Q: What surface of the target does this antibody Fv cover?

A: It covers a patch of strands, loops and a short helix on human myosin phosphatase Rho-interacting protein (MPRIP), where basic side chains lie among acidic and hydrophobic ones. All structures and binding outcomes here are computed predictions, not measurements.

Q: The target sequence is: KPIYGGWLLLAPDGTDFDNPVHRSRKWQRRFFILYEHGLLRYALDEMPTTLPQGTINMNQCTDVVDGEGRTGQKFSLCILTPEKEHFIRAETKEIVSGWLEMLMVYPR

The starting Fv, numbered sequentially along each chain, is: VH: EVQLVESGGGLVQPGRSLRLSCAASGFTFSSYAMHWVRQAPGKGLEWVSTISGSGYETYYADSVEGRFTISRDNAKNSLYLQMNSLRAEDTAVYYCAKDYPYDDGYFDSWGQGTLVTVSS VL: DIQMTQSPSSLSASVGDRVTITCRASQSIWSYLAWYQQKPGKAPKLLIYAASTLQSGVPSRFSGSGSGTDFTLTISSLQPEDVATYYCQQYSYFPLTFGQGTKVEIK

Here is the predicted structure of the unmutated complex.
Amino acid sequence: KPIYGGWLLLAPDGTDFDNPVHRSRKWQRRFFILYEHGLLRYALDEMPTTLPQGTINMNQCTDVVDGEGRTGQKFSLCILTPEKEHFIRAETKEIVSGWLEMLMVYPR
Amino acid sequence: EVQLVESGGGLVQPGRSLRLSCAASGFTFSSYAMHWVRQAPGKGLEWVSTISGSGYETYYADSVEGRFTISRDNAKNSLYLQMNSLRAEDTAVYYCAKDYPYDDGYFDSWGQGTLVTVSS
Amino acid sequence: DIQMTQSPSSLSASVGDRVTITCRASQSIWSYLAWYQQKPGKAPKLLIYAASTLQSGVPSRFSGSGSGTDFTLTISSLQPEDVATYYCQQYSYFPLTFGQGTKVEIK
């Protein structure tokens, strides 16, 4: 059952912010849906039936931290999982703050 | 049916300014990033500028940064390009282009183009 | 900036021929590549996105392949209406960049 959702910008897989060329990579606008069981899915549009581009298992999340230092972008977050780091950002402080509040419950 | 109609092109002297408009219809305009792409006579395509659906993010080619300003009015379904300090090398057909599916960076619909000629 | 290099710059082929156009990126763009067709005096038309996904309404004789740095547009059986200039475009990085174009003609 979805409990939160909205548009965010996602750094594409394989982005390495230590590589200067990668800092110019186009972030991807994706619609994120957080489900009550900790599945965070993202897709090309807001329809729940759209085939997802990917998922993040928030139950495996080890931390959610401010992303500005790593990404150089305001209103960004880093979601750390054992498999990889995920970088998201929002257009405004209000949007990113809402997402942080919803996602911070998962790291234990 | 998606329609994009550019206007505002013409002949202008170097150093002068010109404002291009693009009227959009057939889709929810505010949901889509929009782009300007230009093509000098007999030459290839060159990306000029991008604006996000909300208007909060803008990007420019190095050749126009500082001189051109992209903007949009979502209430009027209109995209604009303010072109200042025009140079001969800005002579081109300017296309308005719609992103797909919303902000991926490729263009599923293009206008017919409007010609800008910068000549003394 | 990512340079996109197309080969050949022009080609001439007969109706029914298989035509192959290549596009090389100066560094990996993964699969963030689109192909456009532009007929004389007209705006470009999207053919393929995500390197290999055919846009709705585009004839199935068009196909795309590749990932990383090397990409190919194929026309399986060239038709008279395919006379056009073809452009590749990467959308992995800003600035968005196009190849220089490949002009396709009928012999």
């Amino acid at each position: 059952k979805p409990i939160y959702g909205g548009w965010l910008l996602l750094a594409p897989d394989g982005t390495d912010f230590d590589n200067p060329v990668h800092r110019s990579r186009k972030w991807q606008r994706r619609f994120f849906i957080l489900y009550e069981h900790g599945l965070l899915r993202y897709a090309l549009d807001e329809m729940p039936t759209t085939l997802p581009q990917g998922t993040i298992n928030m139950n495996q999340c080890t931390d959610v931290v401010d992303g500005e230092g790593r990404t150089g972008q305001k209103f960004s977050l880093c979601i750390l999982t054992p498999e990889k780091e995920h970088f998201i950002r929002a257009e405004t402080k209000e949007i990113v703050s809402g997402w942080l509040e919803m996602l911070m419950v998962y790291p234990r | 049916e998606v329609q994009l109609v550019e206007s505002g092109g013409g002949l202008v002297q170097p150093g002068r300014s010109l404002r291009l408009s693009c009227a959009a219809s057939g889709f929810t305009f505010s949901s889509y990033a929009m782009h300007w792409v230009r093509q000098a006579p007999g030459k290839g395509l060159e990306w000029v500028s991008t604006i996000s659906g909300s208007g909060y993010e803008t990007y420019y080619a190095d050749s126009v940064e500082g001189r051109f300003t992209i903007s949009r009015d979502n209430a009027k379904n209109s995209l604009y390009l303010q072109m200042n300090s025009l140079r001969a090398e800005d002579t081109a057909v300017y296309y308005c282009a719609k992103d797909y599916p919303y902000d991926d960076g490729y263009f599923d619909s293009w206008g017919q183009g409007t010609l800008v000629t910068v000549s003394s | 900036d990512i340079q996109m290099t197309q080969s050949p710059s022009s080609l001439s082929a007969s109706v029914g021929d298989r035509v192959t156009i290549t596009c090389r990126a100066s560094q990996s763009i993964w699969s963030y590549l689109a192909w456009y067709q532009q007929k004389p005096g007209k705006a470009p038309k999207l053919l393929i996105y995500a390197a290999s996904t055919l846009q709705s309404g585009v004839p199935s004789r068009f196909s795309g392949s590749g990932s990383g740095t090397d990409f190919t547009l194929t026309i399986s059986s060239l038709q008279p209406e395919d006379v056009a200039t073809y452009y590749c475009q990467q959308y992995s990085y800003f600035p968005l960049t196009f190849g220089q174009g490949t002009k396709v003609e009928i012999k």

What does light-chain S92E do?

A: Predicted affinity falls. In CDR-L3, S92 makes a backbone-to-backbone hydrogen bond with target K26. Glutamate could in principle keep that bond, but the variant has no reliable pose, so contacts cannot explain the loss.

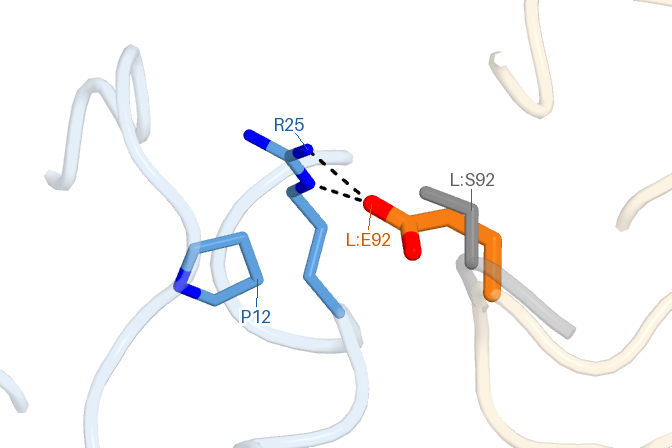
Light-chain S92E is shown near target P12 and R25, with the old side chain gray, the new one orange and target residues blue. Each close-up shows one of several predicted models, with close polar atoms joined by dashes; only those that persist from model to model count as bonds in the text.

Q: And heavy-chain S54H?

A: It lowers predicted affinity. This CDR-H2 serine hydrogen-bonds to E91 in a target loop. A histidine ring may be too bulky to replace the small hydroxyl, though its placement is uncertain.

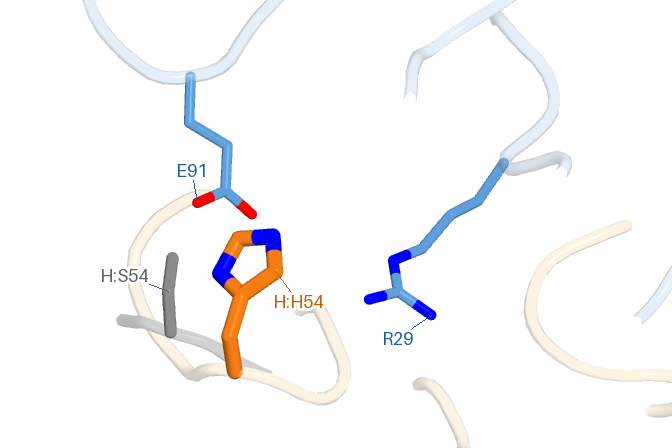
Heavy-chain S54H is shown with target R29 and E91.

Q: What about light-chain S92D?

A: Predicted affinity rises, and this variant becomes the parent. Aspartate keeps the backbone bond to target K26 and adds a salt bridge to target R25, while light-chain W30 shifts from R25 onto target D13 and G14. The new charge pair probably helps. Since glutamate has the same charge and the opposite outcome, the shorter reach of aspartate seems to matter too.

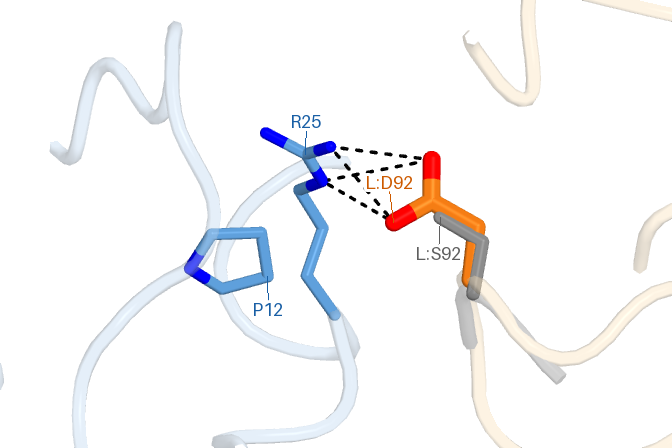
Light-chain S92D is shown with target P12 and R25.

Q: How does heavy-chain E57W fare?

A: Predicted affinity falls sharply. In the parent, this CDR-H2 glutamate forms a salt bridge with R89 on a target strand. Tryptophan removes the charge and adds a large ring. Either could be responsible, and the modelled complex is too uncertain to separate them.

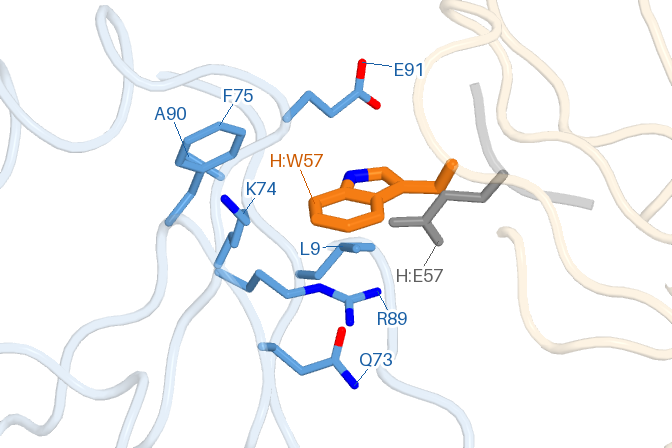
Heavy-chain E57W is shown among target residues including L9, F75, R89 and E91.

Q: What happens with light-chain Y32I?

A: There is a large fall in predicted affinity. The CDR-L1 tyrosine rests against target P12 and Q28. Isoleucine is shorter and branched, with neither a flat ring nor a hydroxyl, so it plausibly fits that spot poorly. No dependable pose emerges to confirm this.

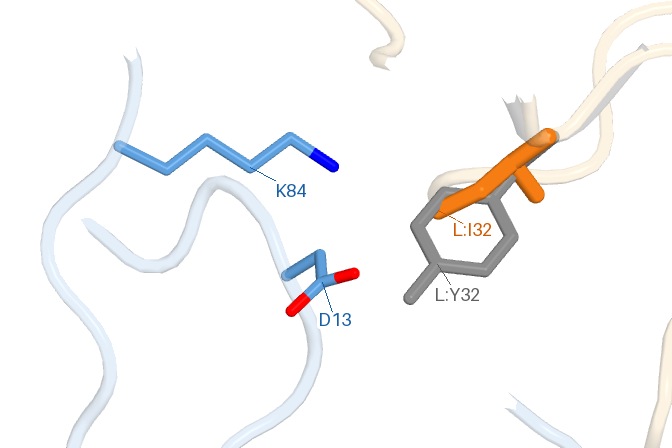
Light-chain Y32I is shown near target D13 and K84, with the parent laid onto the new pose.

Q: And light-chain F94W?

A: Predicted affinity rises, and the substitution is carried forward. Both CDR-L3 residues make a backbone hydrogen bond with target S24 and lie against target K26, so the contacts alone do not explain the gain. The broader indole may cover more of the lysine's hydrocarbon stem.

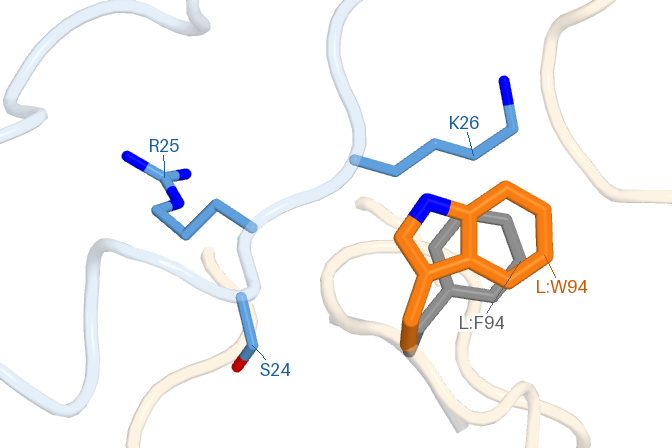
Light-chain F94W is shown with target S24, R25 and K26.

Q: What does light-chain W94G do at that same position?

A: It sends predicted affinity steeply down, and the complex cannot be placed with confidence. Glycine has no side chain to lay against target K26, and its flexibility may also loosen the backbone bond to target S24. The order of tryptophan, then phenylalanine, then glycine is consistent with a site that rewards ring surface.

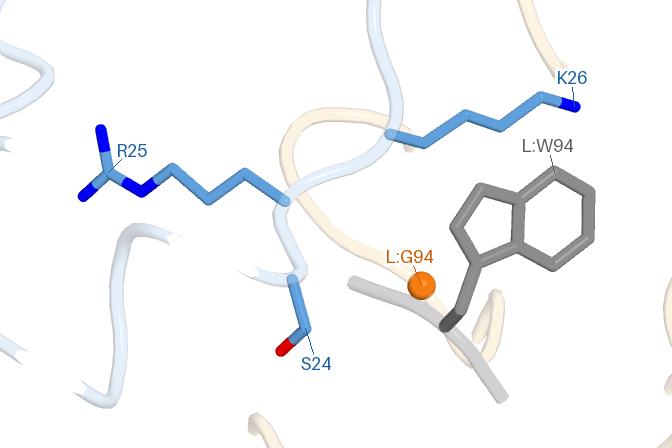
Light-chain W94G is shown with target S24, R25 and K26.

Q: How about heavy-chain D104Y, in CDR-H3?

A: Predicted affinity falls. Aspartate forms a salt bridge with target R30, whereas tyrosine leans on target K26 and R29 and makes a backbone hydrogen bond to K26. Its heavy-chain neighbours also lose contacts: P101 with target L44, Y102 with target W7, and D103 its salt bridge with K26. New CDR-H2 contacts with target R89 and E91 apparently do not compensate.

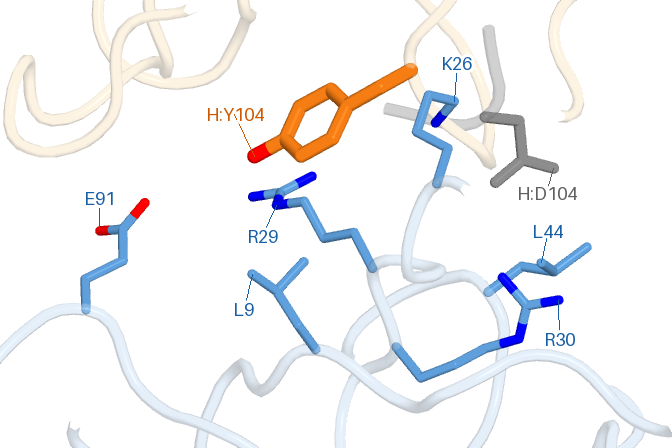
Heavy-chain D104Y is shown with target residues including K26, R29, R30 and L44.

Q: And heavy-chain D104Q?

A: Predicted affinity is about level, so the parent stays. Glutamine also trades the bridge to target R30 for a backbone bond to target K26, and heavy-chain D103 again loses its bridge. Here, however, heavy-chain Y102 stays on target W7 and gains a hydrogen bond to target E46. Losing the R30 bridge thus seems tolerable when other contacts make up for it.

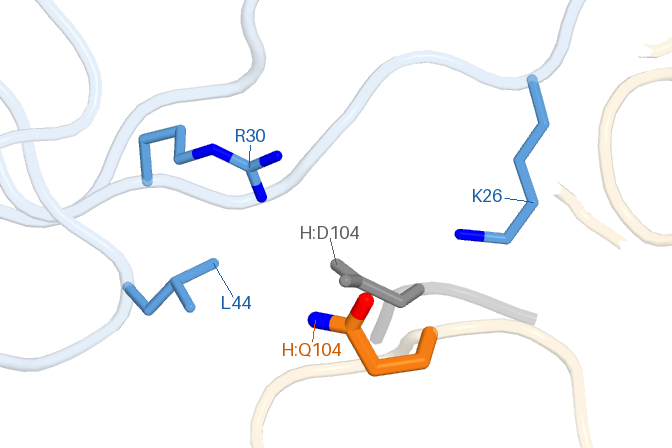
Heavy-chain D104Q is shown with target K26, R30 and L44.

Q: What comes of heavy-chain D103R?

A: Predicted affinity drops a long way. Aspartate holds target K26 through both a salt bridge and a backbone hydrogen bond, and it sits against target R29. Arginine finds no lasting contact, and the bridge from heavy-chain D104 to target R30 disappears as well. Repulsion from this basic stretch is a likely cause, perhaps together with the added size.

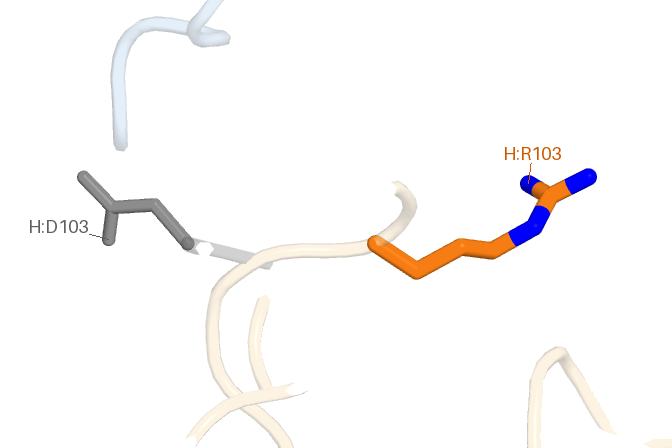
Heavy-chain D103R is shown with the parent laid onto the new pose and no target residue close enough to draw.

Q: What about heavy-chain D104E?

A: Predicted affinity rises, making this the new parent. Glutamate keeps the salt bridge with target R30, and heavy-chain D103 gains one with target R29, although light-chain Y32 loses its packing against target P12 and Q28. The extra methylene may let the loop engage both arginines at once. Glutamine is similar in length but brings no gain, which suggests that charge and reach work together.

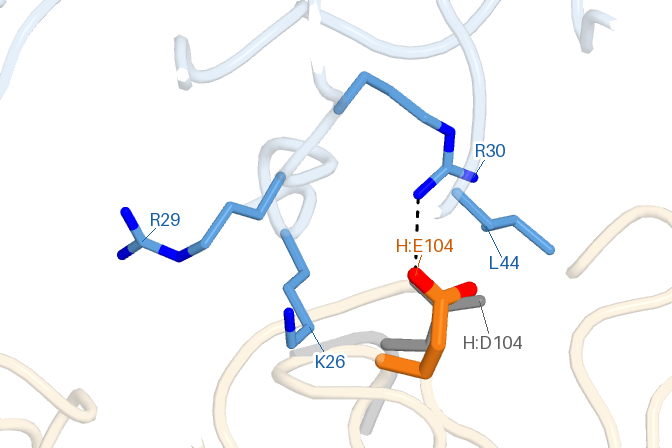
Heavy-chain D104E is shown with target K26, R29, R30 and L44.

Q: How does light-chain Q27E compare?

A: Predicted affinity hardly moves, and the substitution is not kept. The CDR-L1 glutamine only grazes V21 in the target helix. Glutamate sits more closely against it, but valine offers no partner for a charge. Elsewhere, light-chain Y93 gains contact with target H22 while heavy-chain D103 loses its bridge to target R29, changes that may cancel.

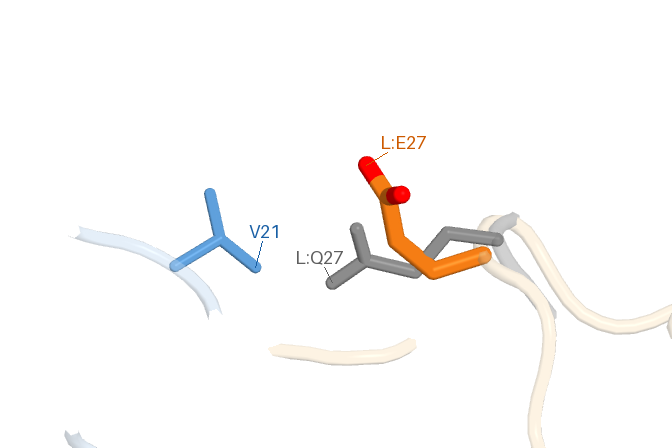
Light-chain Q27E is shown with target V21.

Q: And light-chain Y93S?

A: Predicted affinity is essentially unchanged, so the parent keeps its tyrosine. That CDR-L3 ring lies across target V21, S24 and R25, while serine merely brushes S24, R25 and K26. Light-chain W30 moves from target D13 and G14 onto H22 and R25, possibly making up for the missing ring. Target R29 loses its bridge with heavy-chain D103 but gains a backbone hydrogen bond with heavy-chain S31.

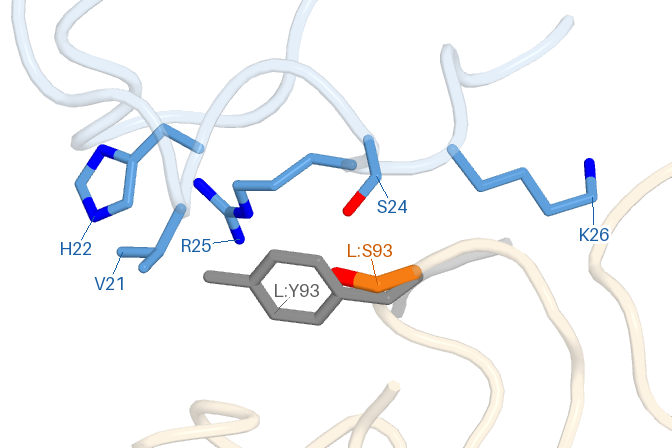
Light-chain Y93S is shown with target V21, H22, S24, R25 and K26.

Q: What does heavy-chain D103W do?

A: Predicted affinity falls heavily. The aspartate's salt bridges to target K26 and R29 and its backbone bond to K26 give way to packing against target L9, and CDR-H2 rearranges around target E91. Tryptophan is neutral, so this position seems to need a small acid, beyond simply avoiding positive charge.

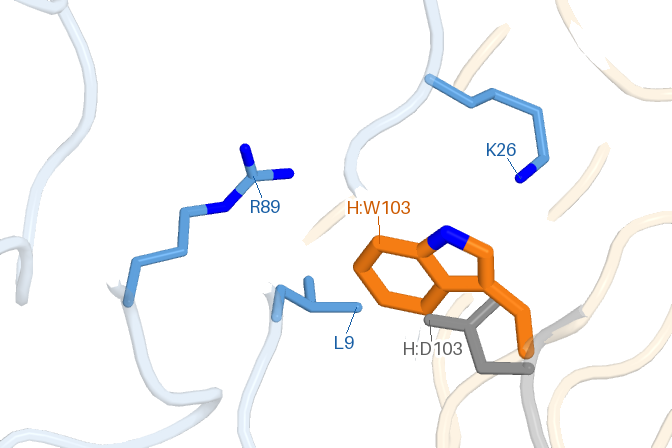
Heavy-chain D103W is shown near target L9, K26 and R89, with the parent laid onto the new pose.

Q: Which variant ranks best overall?

A: The one combining light-chain S92D and F94W with heavy-chain D104E. Its predicted affinity is far above that of the starting Fv, and its interface is modelled with confidence. Its sequence is: VH: EVQLVESGGGLVQPGRSLRLSCAASGFTFSSYAMHWVRQAPGKGLEWVSTISGSGYETYYADSVEGRFTISRDNAKNSLYLQMNSLRAEDTAVYYCAKDYPYDEGYFDSWGQGTLVTVSS VL: DIQMTQSPSSLSASVGDRVTITCRASQSIWSYLAWYQQKPGKAPKLLIYAASTLQSGVPSRFSGSGSGTDFTLTISSLQPEDVATYYCQQYDYWPLTFGQGTKVEIK

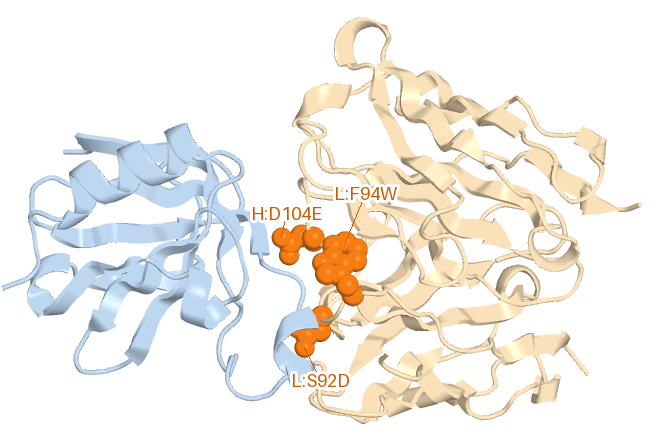
The whole final complex is shown with the target pale blue, the binder pale orange and the side chains that differ from the start as orange spheres.

Q: So what does this target want from a binder?

A: The predictions favor acids of the right length facing target R25, K26, R29 and R30: aspartate at light-chain 92 and heavy-chain 103, and glutamate at heavy-chain 104. They also favor keeping heavy-chain E57 opposite target R89 and the small, polar heavy-chain S54 beside target E91. Aromatic rings complete the interface, with light-chain W94 against target K26 and light-chain Y32 hydrogen-bonded to target Q28. Light-chain 27 and 93 look more forgiving, though each judgment rests on one substitution.

They argue against bulky or positive residues at heavy-chain 103, rings at heavy-chain 54, 57 and 104, and removing the rings at light-chain 32 and 94. They also disfavor glutamate at light-chain 92, so an acid should be chosen for its reach as well as its charge.